# Side-chain changes in an antibody Fv against a Burkholderiaceae putative transcriptional regulator

The binder, an antibody Fv, covered a surface of helices and adjoining loops on a putative transcriptional regulator from Burkholderiaceae. Hydrophobic side chains lay among polar and charged ones across this surface.

Target sequence: MKSAKQLIDELCADGFTQARIAELAEVTQATISRMQAGVSEGRAGTLRKLFEIHQQHFGDKTAEQVAA

Starting Fv: VH: QVQLQESGPGLVKPSETLSLTCTVSGGSVSLILKDWGWIRQPPGKGLEWIGSINHSGTTKYNPSLKSRVTISVDTSKNQFSLKMNSMTAADTAVYYCARVTFYYDKNVPPIALTSFDYWGQGTLVTVSS VL: QSALTQPPSVSGAPGQRVAISCTGSSANIGAGNYVHWYQQLPRTAPKLLIYGSKPGHSGVPDRFSGSQSGTSASLVITGLQPEDEADYFCQSYDNSLEALVFGTGTKVTVL

Predicted structure:
């Protein structure tokens, strides 16, 4: 299972900013920064939103590639 | 496969309020990474963005229309809606609902990367006395 | 005045190359904002054709390509086909208007 750090790192490598992830997950950018640094795991609700954002982003790219 | 369908009256009297609903199927209005938008096209003319709404109910409106437009989302019905007050003949157009998607580039704000990847069939709204 | 201007029409014979310009300003394309392209077949809804420089959906033929430079963008259709006869719209974001804006539209006629 991917950690909060892994989810955030992968999103950022693909062009997301911490500020954008924070907006989507409805938390502060400072919260995302602490989670990406491994200092905090965050709340379960935030982790679920990060996982959902990650699945929607990377799942969409996979579906489009397969259809081609 | 996501599909969008507009519904509402085809005829509106001047000064009255337009009310349209978009029903989403094969997908969810609650998706975090997608917004839901309204665009209109006067007959034989170009396209005008009206506004968009995200999964949490946060809206963005075209400033030229903002004073008379309200967009809302009903997650229980998987729908989003447009209300536009004070209709005039200039508002006669085909109204489309569409799904809003974003390309991601850390050097460019998300709004600057915004596109509309799925559209409804459109519904003609005529404003006439 | 429209924020994004396109020629009203272009034409070409089957198999030819046509290009559709989308002229913007420093407030939109010149700010680095991406340009997207839509195809609208007669009496139908617009369809996302190109977003940025990539095909909008699977099934968009390779003969469609988009590029942007400076304050302008271009949609190029190589190997023009009869089914490409449609209206084409560019779209971007305008920083000054604080709005998503569409181009004035171009009718492509296949001779």
């Amino acid at each position: 299972m991917k950690s909060a750090k892994q989810l955030i790192d992968e999103l950022c490598a693909d062009g997301f900013t911490q500020a954008r992830i924070a907006e989507l997950a409805e938390v502060t950018q400072a919260t995302i920064s602490r989670m990406q640094a491994g200092v905090s795991e965050g709340r379960a609700g935030t982790l679920r939103k990060l996982f959902e954002i990650h699945q929607q982003h990377f799942g969409d790219k996979t579906a489009e590639q397969v259809a081609a | 496969q996501v599909q969008l369908q507009e519904s509402g009256p085809g005829l509106v009297k001047p000064s009255e309020t337009l009310s349209l609903t978009c029903t989403v199927s094969g997908g969810s209005v609650s998706l975090i990474l997608k917004d839901w938008g309204w665009i209109r096209q006067p007959p034989g003319k170009g396209l005008e963005w009206i506004g968009s709404i995200n999964h949490s109910g946060t809206t963005k409106y075209n400033p030229s229309l903002k004073s008379r437009v309200t967009i809302s989302v009903d997650t229980s019905k998987n729908q989003f809606s447009l209300k536009m007050n004070s209709m005039t003949a200039a508002d006669t157009a085909v109204y489309y609902c569409a799904r809003v998607t974003f390309y991601y580039d850390k050097n460019v704000p998300p709004i600057a990367l915004t596109s509309f990847d799925y559209w409804g069939q459109g519904t003609l709204v005529t404003v006439s006395s | 005045q429209s924020a994004l201007t396109q020629p009203p029409s272009v034409s070409g014979a089957p198999g030819q190359r046509v290009a559709i310009s989308c002229t913007g300003s420093s407030a939109n394309i010149g700010a680095g904002n991406y340009v997207h392209w839509y195809q609208q077949l007669p009496r139908t809804a617009p369809k996302l054709l190109i977003y940025g420089s990539k095909p909008g959906h699977s099934g968009v033929p390779d003969r469609f390509s988009g590029s942007q430079s400076g304050t302008s963008a271009s949609l190029v259709i190589t190997g023009l086909q009869p089914e490409d006869e449609a209206d084409y719209f560019c779209q971007s974001y305008d920083n000054s208007l604080e709005a998503l804006v569409f181009g004035t539209g171009t009718k492509v006629t296949v001779l």

All structures and binding changes described here were computed, and none was measured. Binder residues are marked HC (heavy chain) or LC (light chain) and numbered sequentially along each chain; unmarked residues belong to the target. Each design was made from, and compared with, the best design up to that point, called the parent.

## 1. LC S58M

LC S58M lengthened a CDR-L2 serine that rested against Ala67, near the target's C-terminus. The change was predicted to be binding-neutral and was not kept. The variant's pose was uncertain, so no contacts could be assigned to the methionine.

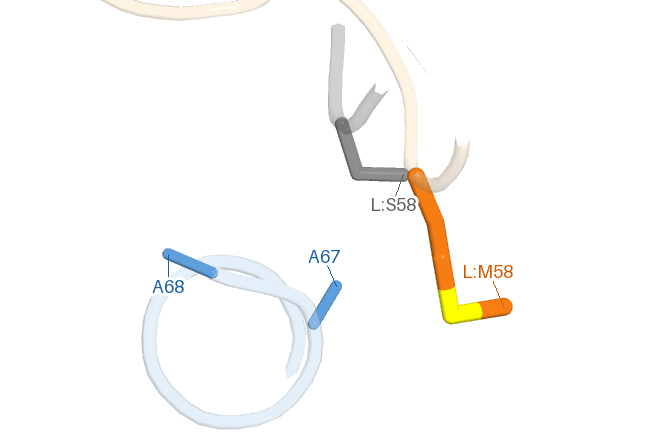
LC S58M near target Ala67 and Ala68, with the old side chain in gray, the new one in orange and target residues in blue. These views use one predicted model apiece and draw its polar contacts as dashes; some don't hold up in repeat predictions, and the text doesn't count them.

## 2. HC K106N/LC S58I

HC Lys106, in CDR-H3, lay against Gly15 and shared a backbone-to-backbone hydrogen bond with it, while LC Ser58 touched Ala67. For binding to the target, HC K106N/LC S58I was predicted to be detrimental, and the parent was retained. No reliable pose emerged. Asparagine has the same backbone groups as lysine, so the cause was not obvious and could have lain with either change.

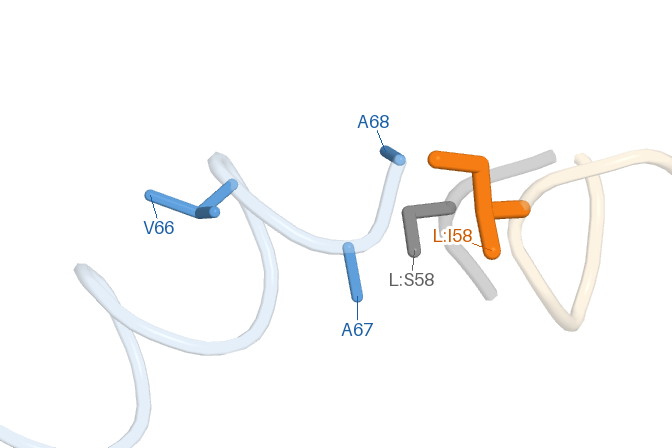
LC S58I with target Val66, Ala67 and Ala68.

## 3. HC I32M/L33I

These changes altered neighbouring CDR-H1 residues. HC Ile32 contacted Leu24, Lys49, Glu52 and Ile53, HC Leu33 contacted Leu24, Gln56 and His57, and both made backbone hydrogen bonds to Gln56. The variant was expected to bind about as well as the parent and was set aside. Its contacts were unresolved, but both replacements remained hydrophobic, which may explain the tolerance.

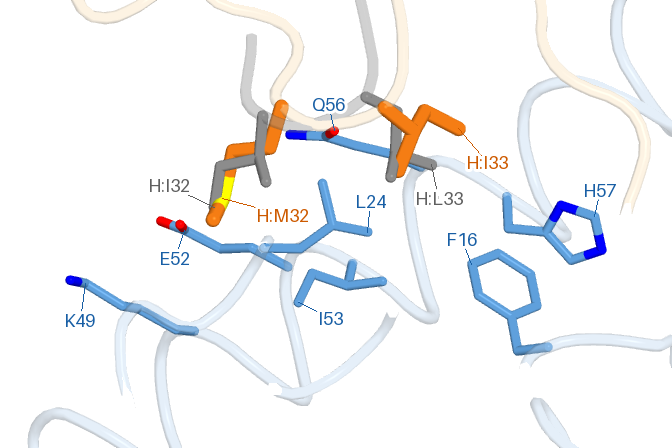
HC I32M/L33I among target Leu24, Lys49, Glu52, Ile53, Gln56 and His57.

## 4. HC L31Q/Y104F

HC Leu31, in CDR-H1, leaned on Gln56, and HC Tyr104, in CDR-H3, lay against Phe16 and His57. Introducing HC L31Q/Y104F weakened predicted binding, and the pair was dropped. The complex could not be modelled with confidence. Phenylalanine lacks the tyrosine hydroxyl, but that loss could not be separated from the effect of the glutamine.

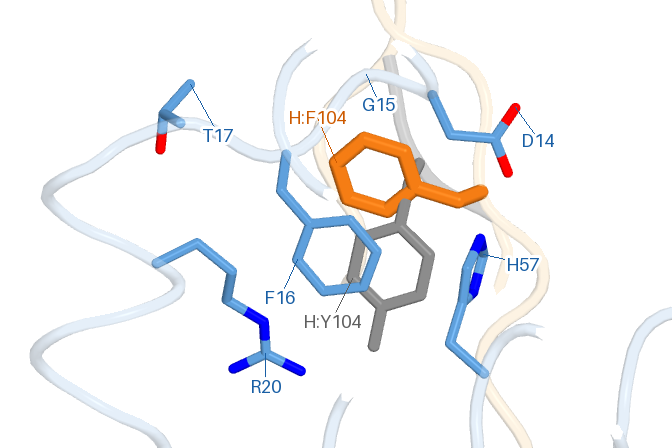
HC Y104F beside target Gly15, Phe16, Arg20 and His57.

## 5. HC L31A/L33E

This design replaced both CDR-H1 leucines, HC Leu31 beside Gln56 and HC Leu33 against Leu24, Gln56 and His57. Engineered into the parent, the changes loosened computed binding and were discarded. Although the pose was doubtful, a carboxylate would plausibly be costly in the partly nonpolar site of HC Leu33. The shortening at HC position 31 may also have contributed.

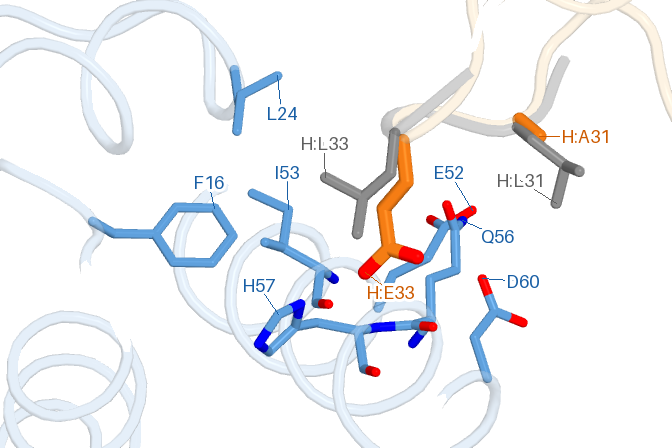
HC L31A/L33E laid onto the parent's pose, with target Leu24, Ile53, Gln56 and His57.

## 6. HC K34A

HC K34A truncated the CDR-H1 lysine that formed a salt bridge with Asp60. The variant was a weaker predicted binder than the parent and was not pursued. It gave no dependable structure, but alanine cannot form an ion pair, so loss of the bridge was the simplest explanation.

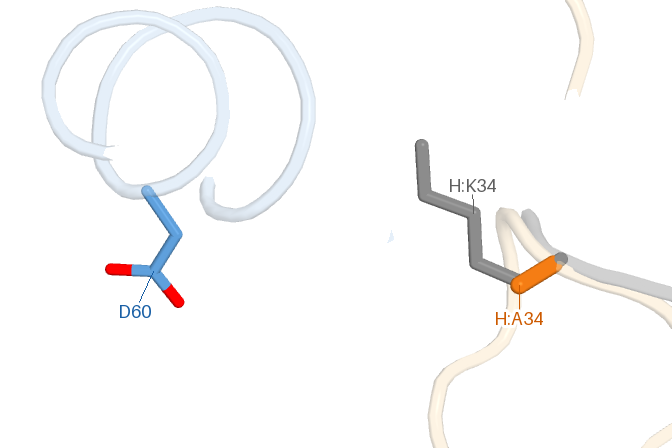
HC K34A opposite target Asp60.

## 7. HC L31S/Y104E

Serine replaced HC Leu31 next to Gln56, and glutamate replaced HC Tyr104 next to Phe16 and His57. The pair was binding-neutral in the model, leaving the parent in place. HC Ser31 hydrogen-bonded to Gln56, while HC Glu104 touched Gly15 and Phe16 and formed a salt bridge with Arg20. These gains may have been offset by losing the aromatic contact with His57 and the backbone hydrogen bond from HC Ile32 to Gln56.

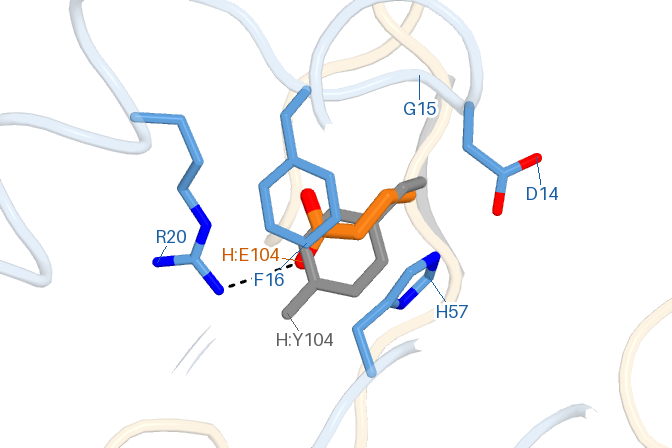
HC Y104E with target Gly15, Phe16, Arg20 and His57.

## 8. LC H57N

LC H57N changed a CDR-L2 histidine that had no persistent contact with the target. Its predicted effect on binding was neutral, and it was not adopted. The asparagine could not be placed reliably, but the result was consistent with a position outside the interface.

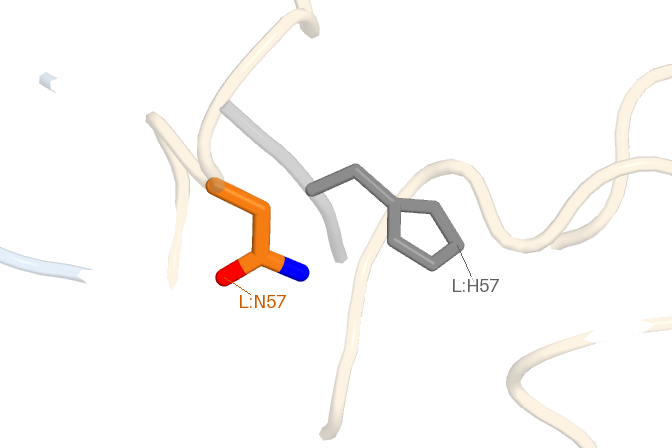
LC H57N laid onto the parent's pose, with no target residue close enough to be drawn.

## 9. HC L31K

HC L31K put a long, positively charged side chain in place of the leucine touching Gln56. The variant was expected to bind less tightly than the parent and was rejected. Its geometry remained uncertain. With no accompanying change to share the blame, lysine appeared poorly suited to this position, perhaps through its length or charge.

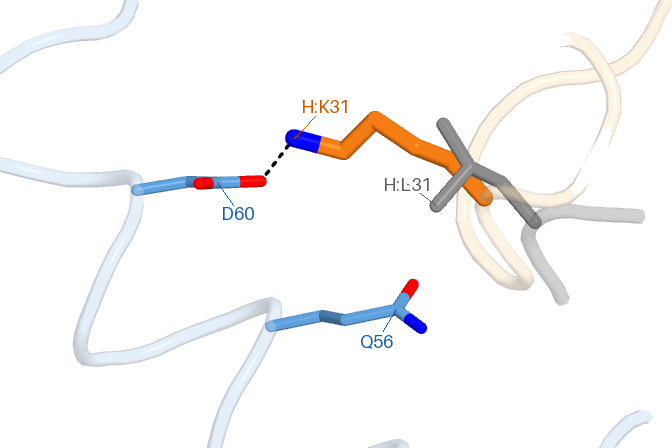
HC L31K near target Gln56 and Asp60.

## 10. HC D105S

HC Asp105, in CDR-H3, only grazed Gly15. Introducing HC D105S left predicted binding essentially as it was, and the parent stood. The serine also brushed Gly15, but neighbouring HC Lys106 lost both its hydrogen bond and its packing with that residue. The contacts did not explain why this carried no evident cost.

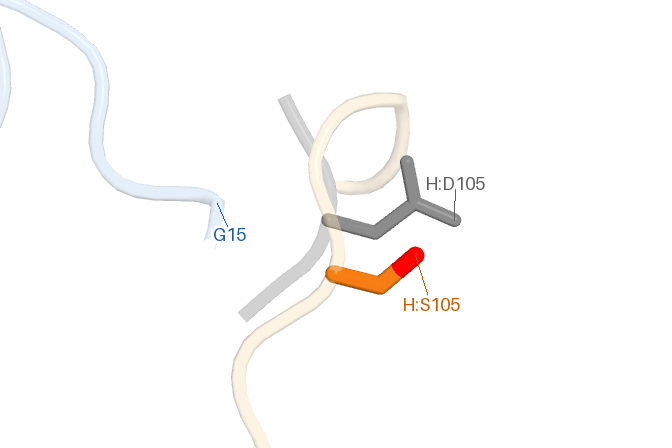
HC D105S next to target Gly15.

## 11. HC H55R

HC H55R replaced a CDR-H2 histidine that was hydrogen-bonded to Glu26. Engineered into the parent, it tightened modelled binding, and this design became the new parent. HC Arg55 formed a salt bridge with Glu52, while HC Ser56 took over hydrogen bonding to Glu26. The reach and charge of arginine probably allowed the loop to engage both glutamates.

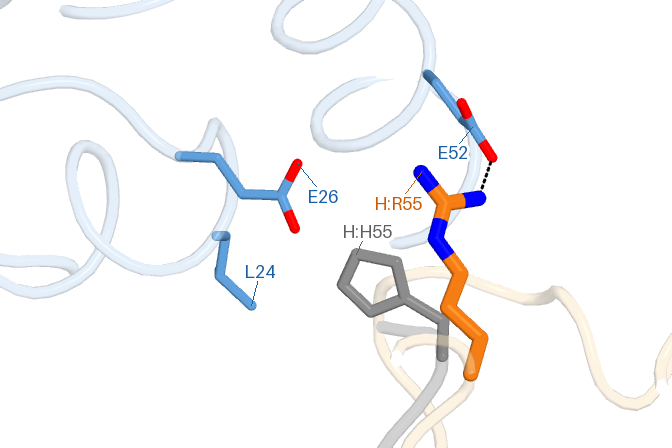
HC H55R with target Leu24, Glu26 and Glu52.

## 12. HC Y104H

HC Y104H exchanged one aromatic ring for another. In the new parent, the tyrosine lay against Gly15 and Phe16 and hydrogen-bonded to Arg20. The variant was a stronger predicted binder and was carried forward. The pose shifted, and HC His104 preserved those interactions while also packing against Arg20. A compact polar ring may have fitted best because it combined flat packing surface with hydrogen bonding, whereas the phenylalanine and glutamate tried earlier, each alongside another change, offered only one of these.

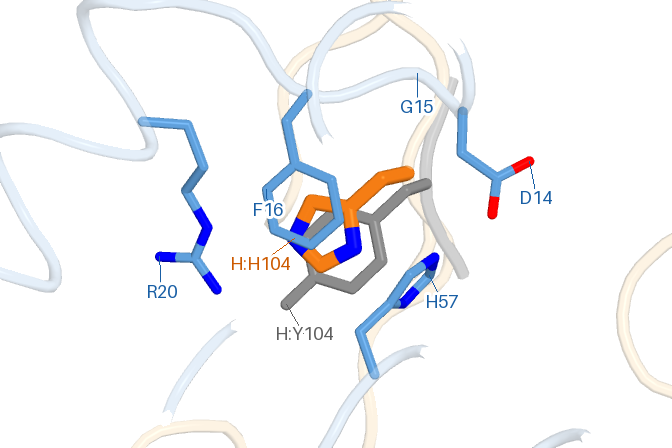
HC Y104H beside target Gly15, Phe16 and Arg20.

## 13. HC P110K

HC P110K replaced the CDR-H3 proline that rested on Arg20. The change was a large predicted loss for binding and was abandoned. The binder moved, and HC Lys110 found no stable partner on the target. Likely causes were repulsion from Arg20, lost packing and release of the backbone constraint imposed by proline.

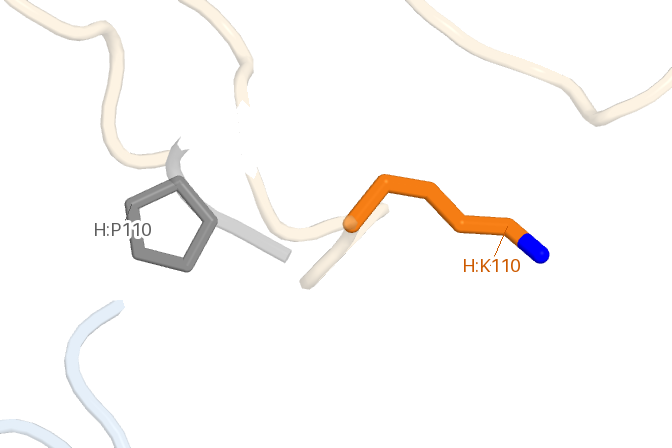
HC P110K with the old binder laid onto the new pose and no target residue close enough to be drawn.

## 14. HC L31N/S56Y

In the parent, HC Leu31 touched Gln56 and HC Ser56 hydrogen-bonded to Glu26. For binding to the target, HC L31N/S56Y was computed to be beneficial, and both changes were kept. HC Asn31 hydrogen-bonded to Gln56, while HC Tyr56 lay across Glu26 and Lys49 and hydrogen-bonded to the Leu24 backbone. The pose shifted, bringing HC Phe102 against Arg20, and the backbone hydrogen bonds from HC Ile32 and HC Leu33 to Gln56 disappeared. The new contacts presumably outweighed these losses, although neither change could be credited alone.

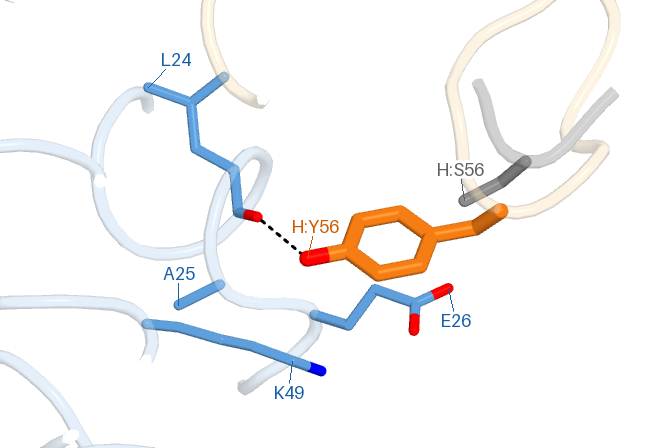
HC S56Y with target Leu24, Ala25, Glu26 and Lys49.

## 15. HC L33I/T101K

HC Leu33 now contacted Phe16, Gln56 and His57, whereas HC Thr101, in CDR-H3, had no lasting target contact. The HC L33I/T101K variant was expected to bind more tightly than the parent and replaced it. HC Ile33 traded Phe16 for Ile53 while staying against Gln56 and His57, and HC Lys101 formed a salt bridge with Glu64. The bridge was a plausible source of the gain, since HC L33I had been part of a neutral pair in design 3, but neither change was tested singly.

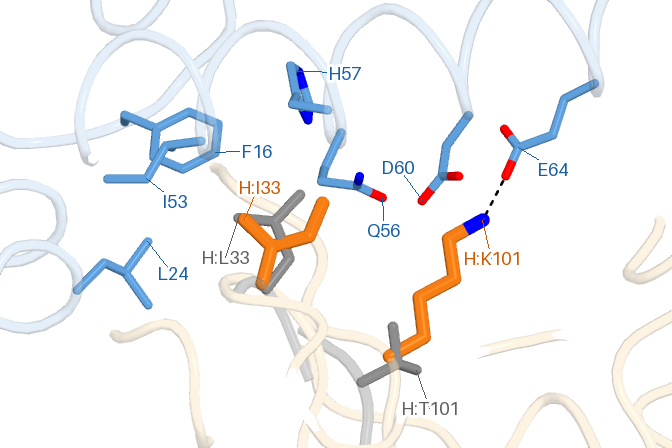
HC L33I/T101K with target Phe16, Ile53, Gln56, His57 and Glu64.

## Final design and preferences of the target

Design 15 was the best overall, carrying HC L31N/L33I/H55R/S56Y/T101K/Y104H with an unchanged LC. It was predicted to bind far better than the starting Fv, and its interface was modelled with confidence.

Final Fv: VH: QVQLQESGPGLVKPSETLSLTCTVSGGSVSNIIKDWGWIRQPPGKGLEWIGSINRYGTTKYNPSLKSRVTISVDTSKNQFSLKMNSMTAADTAVYYCARVKFYHDKNVPPIALTSFDYWGQGTLVTVSS VL: QSALTQPPSVSGAPGQRVAISCTGSSANIGAGNYVHWYQQLPRTAPKLLIYGSKPGHSGVPDRFSGSQSGTSASLVITGLQPEDEADYFCQSYDNSLEALVFGTGTKVTVL

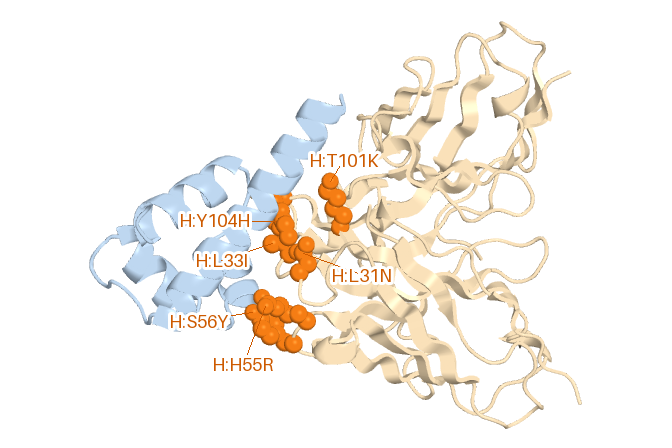
The final complex, with the target in pale blue, the binder in pale orange and side chains that differ from the start as orange spheres.

The predictions favored an interface carried almost entirely by the HC. Hydrophobic side chains at HC 32 and 33 covered Ile53 and its helical neighbours, while basic residues met the target's acids: HC Lys34 with Asp60, HC Arg55 with Glu52 and HC Lys101 with Glu64. The best design also had a short amide at HC 31 for Gln56 and a tyrosine at HC 56 reaching the Leu24 backbone. Around Arg20, the model preferred rings, namely HC Phe102, the polar HC His104 and HC Pro110, with the backbone of HC 105 and 106 bonded to Gly15.

The predictions disfavored lysine at HC 110 most strongly, and also lysine at HC 31 and removal of HC Lys34. Glutamate at HC 33, phenylalanine at HC 104 and asparagine at HC 106 were suspect, but appeared only in paired changes. The changes tried in CDR-L2 offered no predicted gain.